# Designing a minibinder against a Bdellovibrionales DUF4878 protein

The target was a DUF4878 domain-containing protein from a Bdellovibrionales bacterium.

Target sequence: MKTKIVVLTLVLFLGSSCNRFSVTHKGKAPDEVVKSFVELSATSKDLSDRRRLADFCAGELRRAFERMTDEAFKLSYTTSQLNIKEFSVVSSAIVERQATVRYRVVVENGTGTDPTLEINEREVELTENRGAWFLENIRPYGSDQIAFTHGMIF

Starting binder sequence: SDDDDDVELILQIQQFFLARLIRRYKNLKKRIENGGGGGEDPDELKELKKLLKQIVKLMKEIIKASNEAEEEEEEEEQ

A model of the two together, with the target as the first chain:
Amino acid sequence: MKTKIVVLTLVLFLGSSCNRFSVTHKGKAPDEVVKSFVELSATSKDLSDRRRLADFCAGELRRAFERMTDEAFKLSYTTSQLNIKEFSVVSSAIVERQATVRYRVVVENGTGTDPTLEINEREVELTENRGAWFLENIRPYGSDQIAFTHGMIF
Amino acid sequence: SDDDDDVELILQIQQFFLARLIRRYKNLKKRIENGGGGGEDPDELKELKKLLKQIVKLMKEIIKASNEAEEEEEEEEQ
């Protein structure tokens, strides 16, 4: 009977040695982050995408994604029939650790033989944290607003 | 910065998507009624029913979130 046990602990230590701040959009400019967020929003398929969306956000917007019920998220983001046809940045400005991005997106709303086009113009406020930009607020601007916008954040 | 602010934002997001679903429902219903797709197209009627179910479900979620805000106010008054 061999009683000697060789313990190789060096390899097992690597998994716990570093809790890095890791986001997929680190190093991207504010307008690039906004584009990635809008694209993820339009292509969300299931509940795991809520965490990915929340990871783009900070403050109240992040907490709203985290507190939204599973059913509300599914009805809002994963069952939408939206296809992005065009995304353009109207303006992007950075002042210290804050940024404002205005964008215009053309989405195809609906399916079948005659979908309608929606033009959404939004202003996004972002904050910088440890080399990454995070969305804190999204609100409509311009004249093409959905009537049920509540004069508000989305 | 309280939980009330988070609930208000959730309600605003949900109401935005509700308005979008209602617009899709109205546009599809108008198209079916105008006879362009023939109001007899079973795929369009199925989609209309699906949109209505989604609208009703999202309205229920909005009501639930609103009730949570009312419960928090009642606790603070006590």
């Amino acid at each position: 009977m061999k009683t000697k046990i060789v313990v190789l602990t060096l390899v097992l230590f690597l998994g716990s040695s570093c809790n890095r701040f890791s986001v997929t959009h680190k190093g991207k400019a504010p307008d690039e982050v906004v584009k990635s967020f809008v694209e993820l929003s339009a292509t969300s398929k299931d509940l795991s995408d809520r965490r990915r969306l929340a990871d783009f956000c900070a403050g109240e917007l992040r907490r709203a994604f985290e507190r939204m019920t599973d059913e509300a998220f599914k009805l809002s983001y994963t069952t939408s029939q939206l296809n992005i046809k065009e995304f353009s940045v109207v303006s992007s400005a950075i002042v210290e650790r804050q940024a404002t991005v205005r964008y215009r997106v053309v989405v195809e709303n609906g399916t079948g033989t005659d979908p309608t086009l929606e033009i959404n113009e939004r202003e996004v406020e972002l904050t910088e944290n440890r080399g990454a930009w995070f969305l804190e607020n999204i609100r409509p601007y311009g004249s093409d607003q959905i009537a049920f916008t509540h004069g508000m954040i989305f | 910065s309280d939980d009330d602010d988070d609930v208000e934002l959730i309600l605003q997001i949900q109401q935005f998507f509700l308005a979008r679903l209602i617009r899709r429902y109205k546009n599809l219903k108008k198209r079916i009624e105008n006879g362009g797709g023939g109001g007899e197209d079973p795929d369009e009627l199925k989609e209309l029913k699906k949109l209505l179910k989604q609208i009703v479900k999202l309205m229920k979620e909005i009501i639930k979130a609103s009730n949570e805000a009312e419960e928090e106010e009642e606790e603070e008054e006590q």

All structures and binding outcomes described here were computed rather than measured.

## Round 1: p.Gln12Met, p.Ile13Trp and p.Arg31Phe

In the variant carrying p.Gln12Met, p.Ile13Trp and p.Arg31Phe, predicted recognition of the target was poorer. Neither this helix 1 variant nor the starting binder could be placed reliably on the target, so contacts offered no explanation. The starting binder remained the working design.

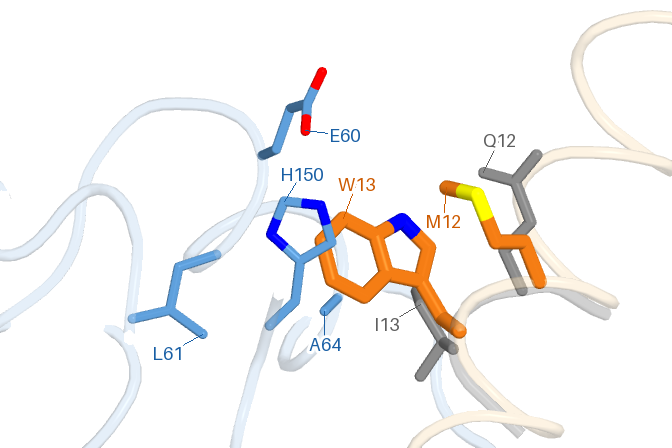
Replacements p.Ile13Trp and p.Gln12Met (old side chains gray, new orange) with target Glu60, Leu61, Ala64 and His150 (blue), the old binder overlaid on the new pose. The close-ups each come from a single predicted structure, whose polar contacts are dashed; a bond that most other predictions lack is treated as absent in the text.

## Round 2: p.Asp6Glu and p.Gln15Asn

The prediction for p.Asp6Glu with p.Gln15Asn was probably no real difference in affinity. Both helix 1 replacements altered side-chain length while preserving chemistry. The binding mode stayed uncertain, and neither was kept.

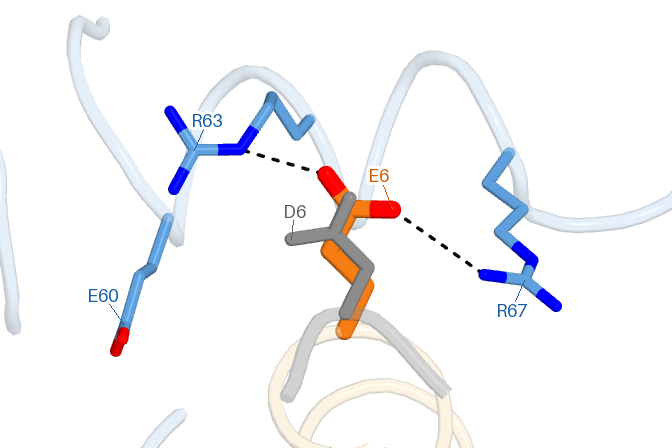
Replacement p.Asp6Glu with target Glu60, Arg63 and Arg67.

## Round 3: p.Asp5Lys and p.Lys57Arg

Upon p.Asp5Lys and p.Lys57Arg, the complex was predicted to form more readily. A credible pose emerged, in which binder Arg57, in helix 2, formed a salt bridge with target Glu71 and rested against Leu75. Binder Lys5, in helix 1, only grazed target Glu60, though removing an acid there may have eased repulsion. Both entered the working design, their separate contributions unknown.

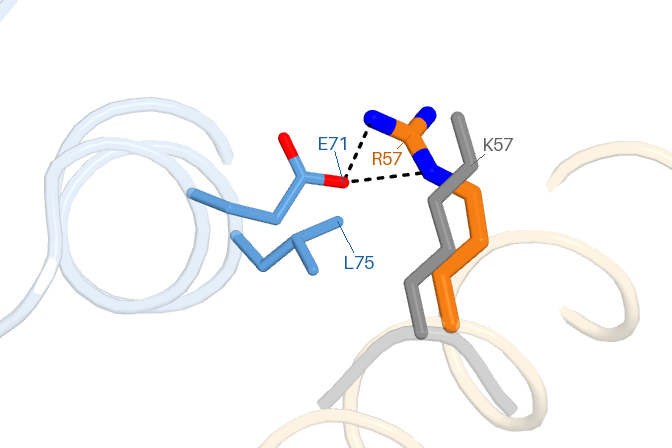
Replacement p.Lys57Arg with target Glu71 and Leu75.

## Round 4: p.Ile13Asp

With p.Ile13Asp, the binder was expected to bind far less readily. Its Ile13 had nestled against target Met68 and Tyr77; with aspartate, no dependable pose remained. Burying a charge against these largely nonpolar side chains was probably costly. Isoleucine stayed.

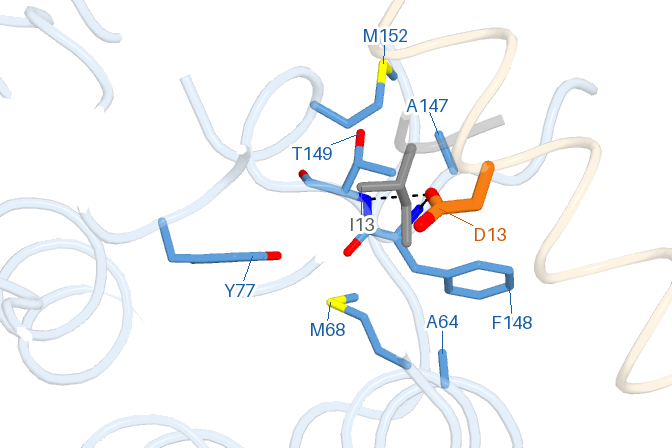
Replacement p.Ile13Asp with target residues including Ala64, Met68 and Tyr77.

## Round 5: p.Phe16Tyr

In the p.Phe16Tyr variant, modelled recognition was better. Binder Phe16, in helix 1, had leaned on target Phe148. Tyrosine instead lay against target Met152 and Phe154 and hydrogen-bonded to Glu118 and Asn120. A ring tipped with a hydroxyl apparently suited this mix of nonpolar and polar neighbours, and it was carried forward.

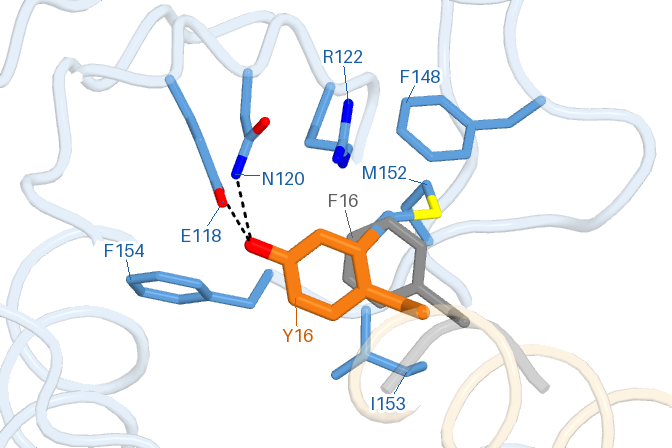
Replacement p.Phe16Tyr with target residues including Glu118, Asn120, Phe148, Met152 and Phe154.

## Round 6: p.Gln12His, p.Ile13Asn and p.Phe17Tyr

The computed verdict on p.Gln12His, p.Ile13Asn and p.Phe17Tyr was probably a large loss in affinity. Binder Gln12 had touched target Gly151, and binder Ile13 had met target Met68, Tyr77 and Ile153. Binder Phe17 had covered target Ser76, Tyr77, Ser80 and Leu82. The variant lacked a reliable pose and was dropped. Polarity at position 13 was a plausible cause, echoing round 4, but was not isolated.

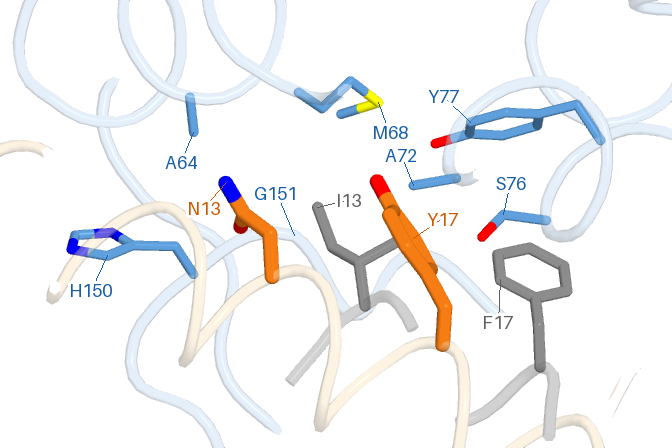
Replacements p.Phe17Tyr and p.Ile13Asn with target residues including Met68, Ser76 and Tyr77.

## Round 7: p.Ser1Asn and p.Gln12Ser

After p.Ser1Asn and p.Gln12Ser, the modelled complex formed less readily. Binder position 1, in the terminal loop, made no lasting contact either way, while position 12 still touched target Gly151. Binder Arg24 lost its hydrogen bond to target Gln81, but the local contacts did not explain the decline. The pair was discarded.

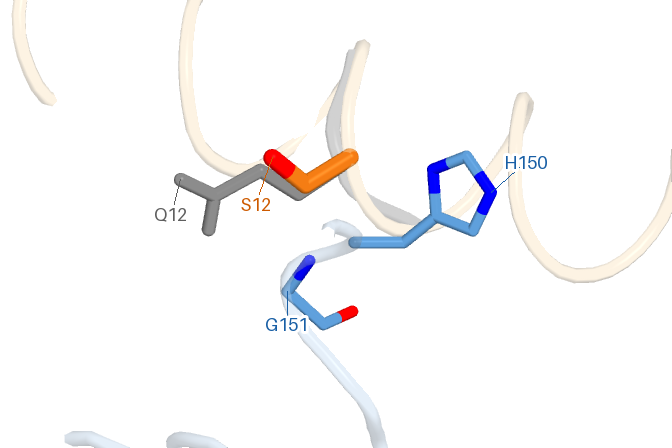
Replacement p.Gln12Ser with target His150 and Gly151.

## Round 8: p.Leu9Ile

Carrying p.Leu9Ile, the binder was predicted to engage the target more readily. Both isomers sat against target Glu60, Leu61 and Ala64, and some contacts elsewhere disappeared, so the gain had no obvious source. Isoleucine's branching may have fitted this helical surface better. It joined the working design.

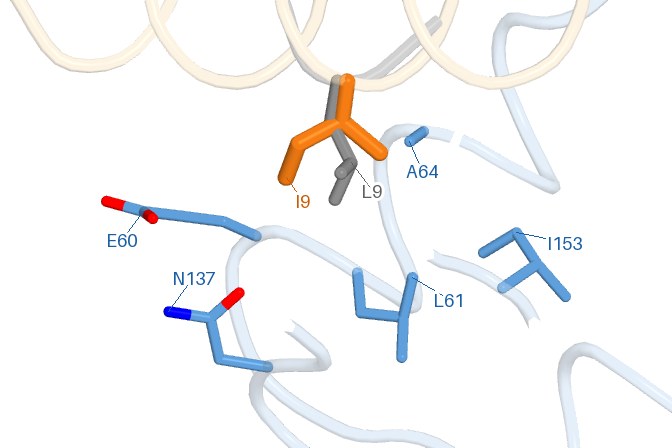
Replacement p.Leu9Ile with target residues including Glu60, Leu61 and Ala64.

## Round 9: p.Asp2Leu and p.Arg24Ile

In the variant with p.Asp2Leu and p.Arg24Ile, predicted recognition was much poorer. Binder Asp2 had sat near the like-charged target Glu60. Binder Arg24 had hydrogen-bonded to the backbone of target Thr79 and lain against Asn109 and Gly110. The variant could not be placed with confidence and was rejected. Losing arginine's reach and hydrogen bonding was a possible cause, though neither replacement was tested alone.

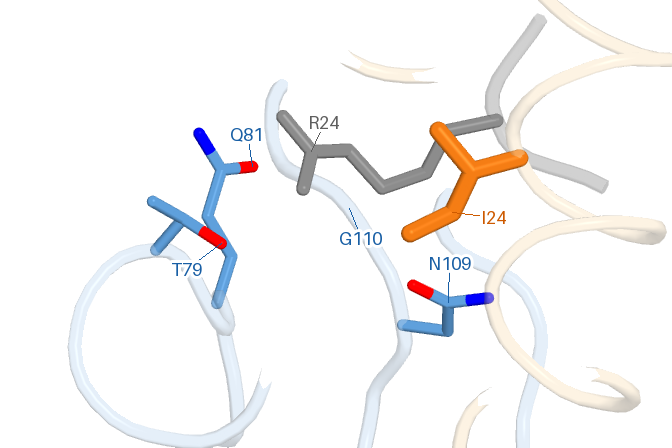
Replacement p.Arg24Ile, overlaid on the earlier design's pose, with target Thr79, Gln81, Asn109 and Gly110.

## Round 10: p.Asp6Ile

For p.Asp6Ile, the prediction was a probable gain in affinity. Binder Asp6 had formed salt bridges with target Arg63 and Arg67. Isoleucine gave these up and fitted against target Glu60, Arg63, Ala64 and Arg67. Long charged side chains have nonpolar stems, and covering them may have been worth more than ion pairs competing with water. The replacement was kept.

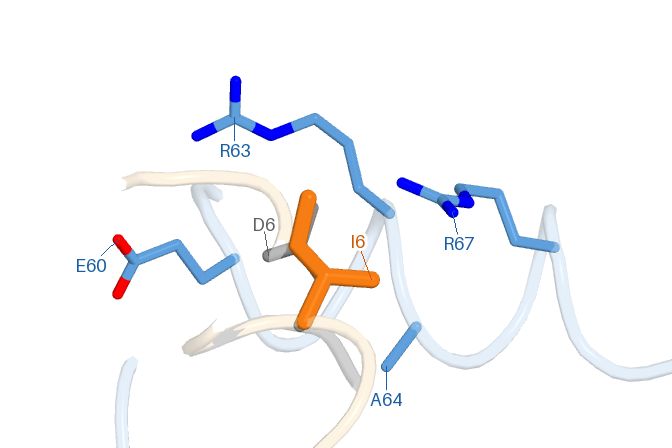
Replacement p.Asp6Ile with target Glu60, Arg63, Ala64 and Arg67.

## Round 11: p.Asp3Met

Upon p.Asp3Met, the complex was expected to form about as readily. Near the start of binder helix 1, a salt bridge with target Arg67 gave way to packing against the same residue. The trade appeared even, and the working design retained Asp3.

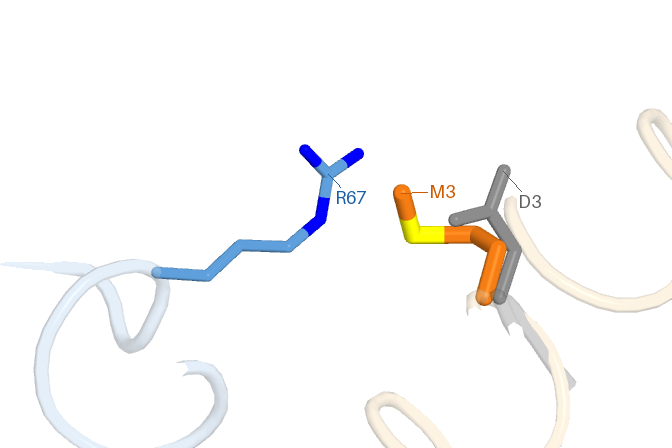
Replacement p.Asp3Met with target Arg67.

## Round 12: p.Ile10Met

With p.Ile10Met, the binder was predicted to bind much as before. Methionine preserved isoleucine's contacts with target Ala64 and Arg67 and also reached Met68. Among other shifts, binder Asp3 lost its salt bridge to target Arg67, so gains and losses may have cancelled. Isoleucine remained.

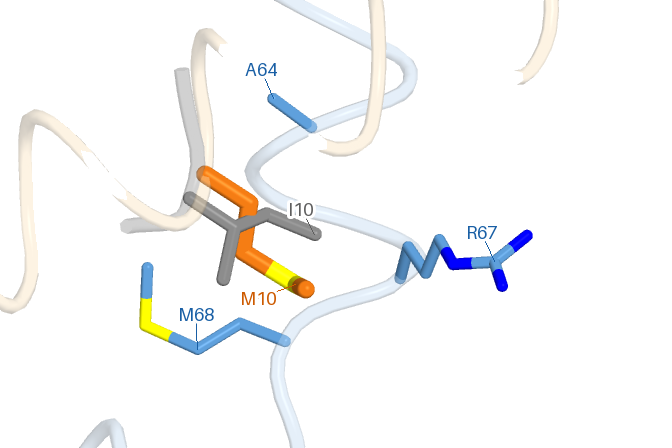
Replacement p.Ile10Met with target Ala64, Arg67 and Met68.

## Round 13: p.Asn27Arg

In the p.Asn27Arg variant, computed recognition was essentially unchanged. Binder Asn27, late in helix 1, had only brushed target Thr116. Arginine lay against that residue and added a salt bridge and a backbone hydrogen bond with target Asp114. The cost of ordering a flexible side chain against a loop perhaps offset these contacts. It was not adopted.

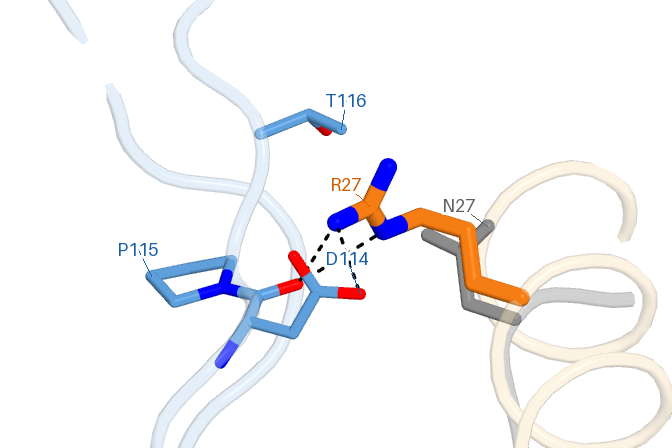
Replacement p.Asn27Arg with target Asp114, Pro115 and Thr116.

## Round 14: p.Gln12Ser

The computed reading of p.Gln12Ser alone was probably no real change in affinity. Binder Gln12 had rested on target His150. Serine instead touched target Gly151 and Met152, with a hydrogen bond between its backbone and that of Gly151. This loop seemed to tolerate a smaller neighbour without rewarding it, and the working design was unchanged.

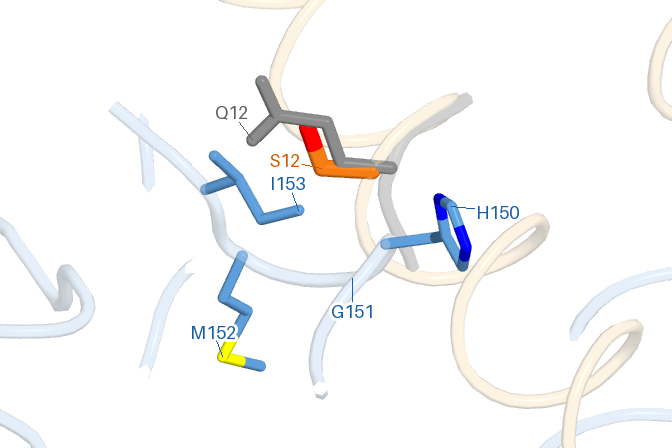
Replacement p.Gln12Ser with target His150, Gly151, Met152 and Ile153.

## Round 15: p.Glu61Arg

Following p.Glu61Arg, the complex was predicted to form far less readily. Binder Glu61, in helix 2, had hydrogen-bonded to target Thr69 and touched Glu71 and Ala72. Arginine kept the hydrogen bond and lost the Ala72 contact, gaining no salt bridge to Glu71 despite their opposite charges. These modest changes did not explain so large a loss. Glutamate stayed.

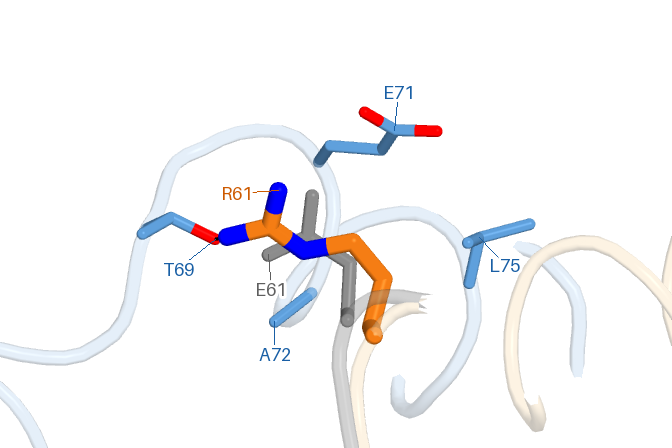
Replacement p.Glu61Arg with target Thr69, Glu71, Ala72 and Leu75.

## Round 16: p.Leu58Tyr

Bearing p.Leu58Tyr, the binder was expected to bind less readily. Tyrosine preserved leucine's contact with target Leu75 and added hydrogen bonds to the backbone of Leu75 and Ser76. However, binder Gln54 and Glu61 lost their packing against target Leu75 and Ala72, respectively. The bulkier ring may have displaced these helix 2 neighbours, and it was not kept.

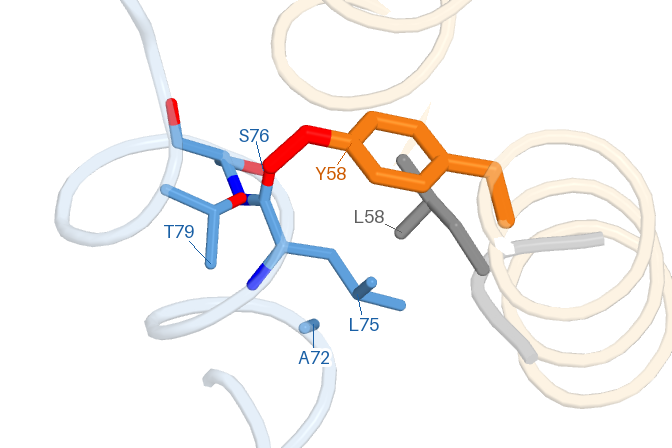
Replacement p.Leu58Tyr with target Ala72, Leu75, Ser76 and Thr79.

## Round 17: p.Gln12Ser, p.Arg23Asp and p.Gln54Trp

In the variant combining p.Gln12Ser, p.Arg23Asp and p.Gln54Trp, predicted recognition was better. Binder Ser12 hydrogen-bonded to the backbone of target His150, a residue glutamine had simply leaned on. Binder Arg23 had scarcely reached target Asn109, whereas aspartate hydrogen-bonded to both Asn109 and Thr116. In binder helix 2, Trp54 kept glutamine's contact with target Leu75 and extended its broad ring to Thr79.

All three were kept. Since p.Gln12Ser alone had been neutral, the gain probably required one or both of the others.

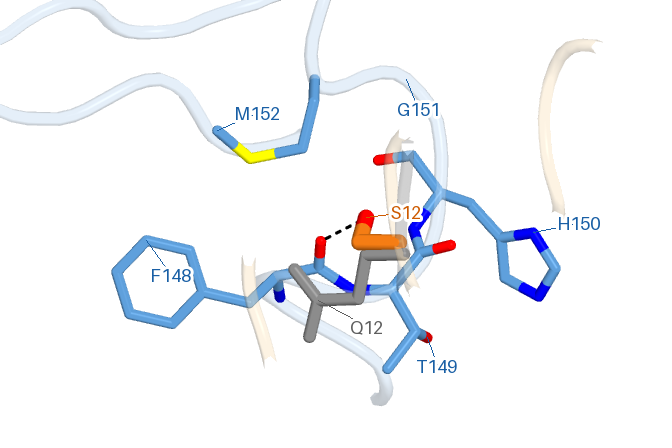
Replacement p.Gln12Ser with target Phe148, Thr149, His150, Gly151 and Met152.

## The final design

The best design combined p.Asp5Lys, p.Asp6Ile, p.Leu9Ile, p.Gln12Ser, p.Phe16Tyr, p.Arg23Asp, p.Gln54Trp and p.Lys57Arg. It was predicted to bind far better than the starting binder, through a confidently modelled interface.

Final binder sequence: SDDDKIVEIILSIQQYFLARLIDRYKNLKKRIENGGGGGEDPDELKELKKLLKWIVRLMKEIIKASNEAEEEEEEEEQ

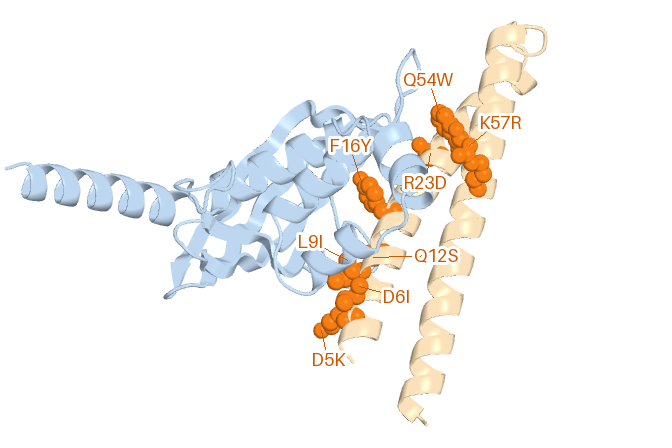
The whole final complex, with the target pale blue, the binder pale orange and side chains that differ from the start as orange spheres.

## What this target wanted from a binder

Along binder helix 1, the predictions favored a nonpolar stripe: isoleucines at 6, 9, 10 and 13, followed by Phe17, facing the target surface from Glu60 to Leu82. Methionine was tolerated at 10. At binder position 16, they favored tyrosine, whose hydroxyl reached target Glu118. Farther along, binder Arg20, Asp23 and Arg24 supplied polar contacts to target Thr79, Asn109, Thr116 and Glu118, although none was tested alone.

On helix 2, the favored design gathered Trp54, Arg57 and Leu58 around target Leu75, with the arginine paired to target Glu71. It also kept binder Glu61 beside target Thr69.

The predictions disfavored aspartate at binder position 13, tyrosine at 58 and arginine at 61. Evidence against tryptophan or asparagine at 13 and isoleucine at 24 was weaker, as it came from combined replacements. Added hydrogen bonds or salt bridges alone did not ensure better predicted binding.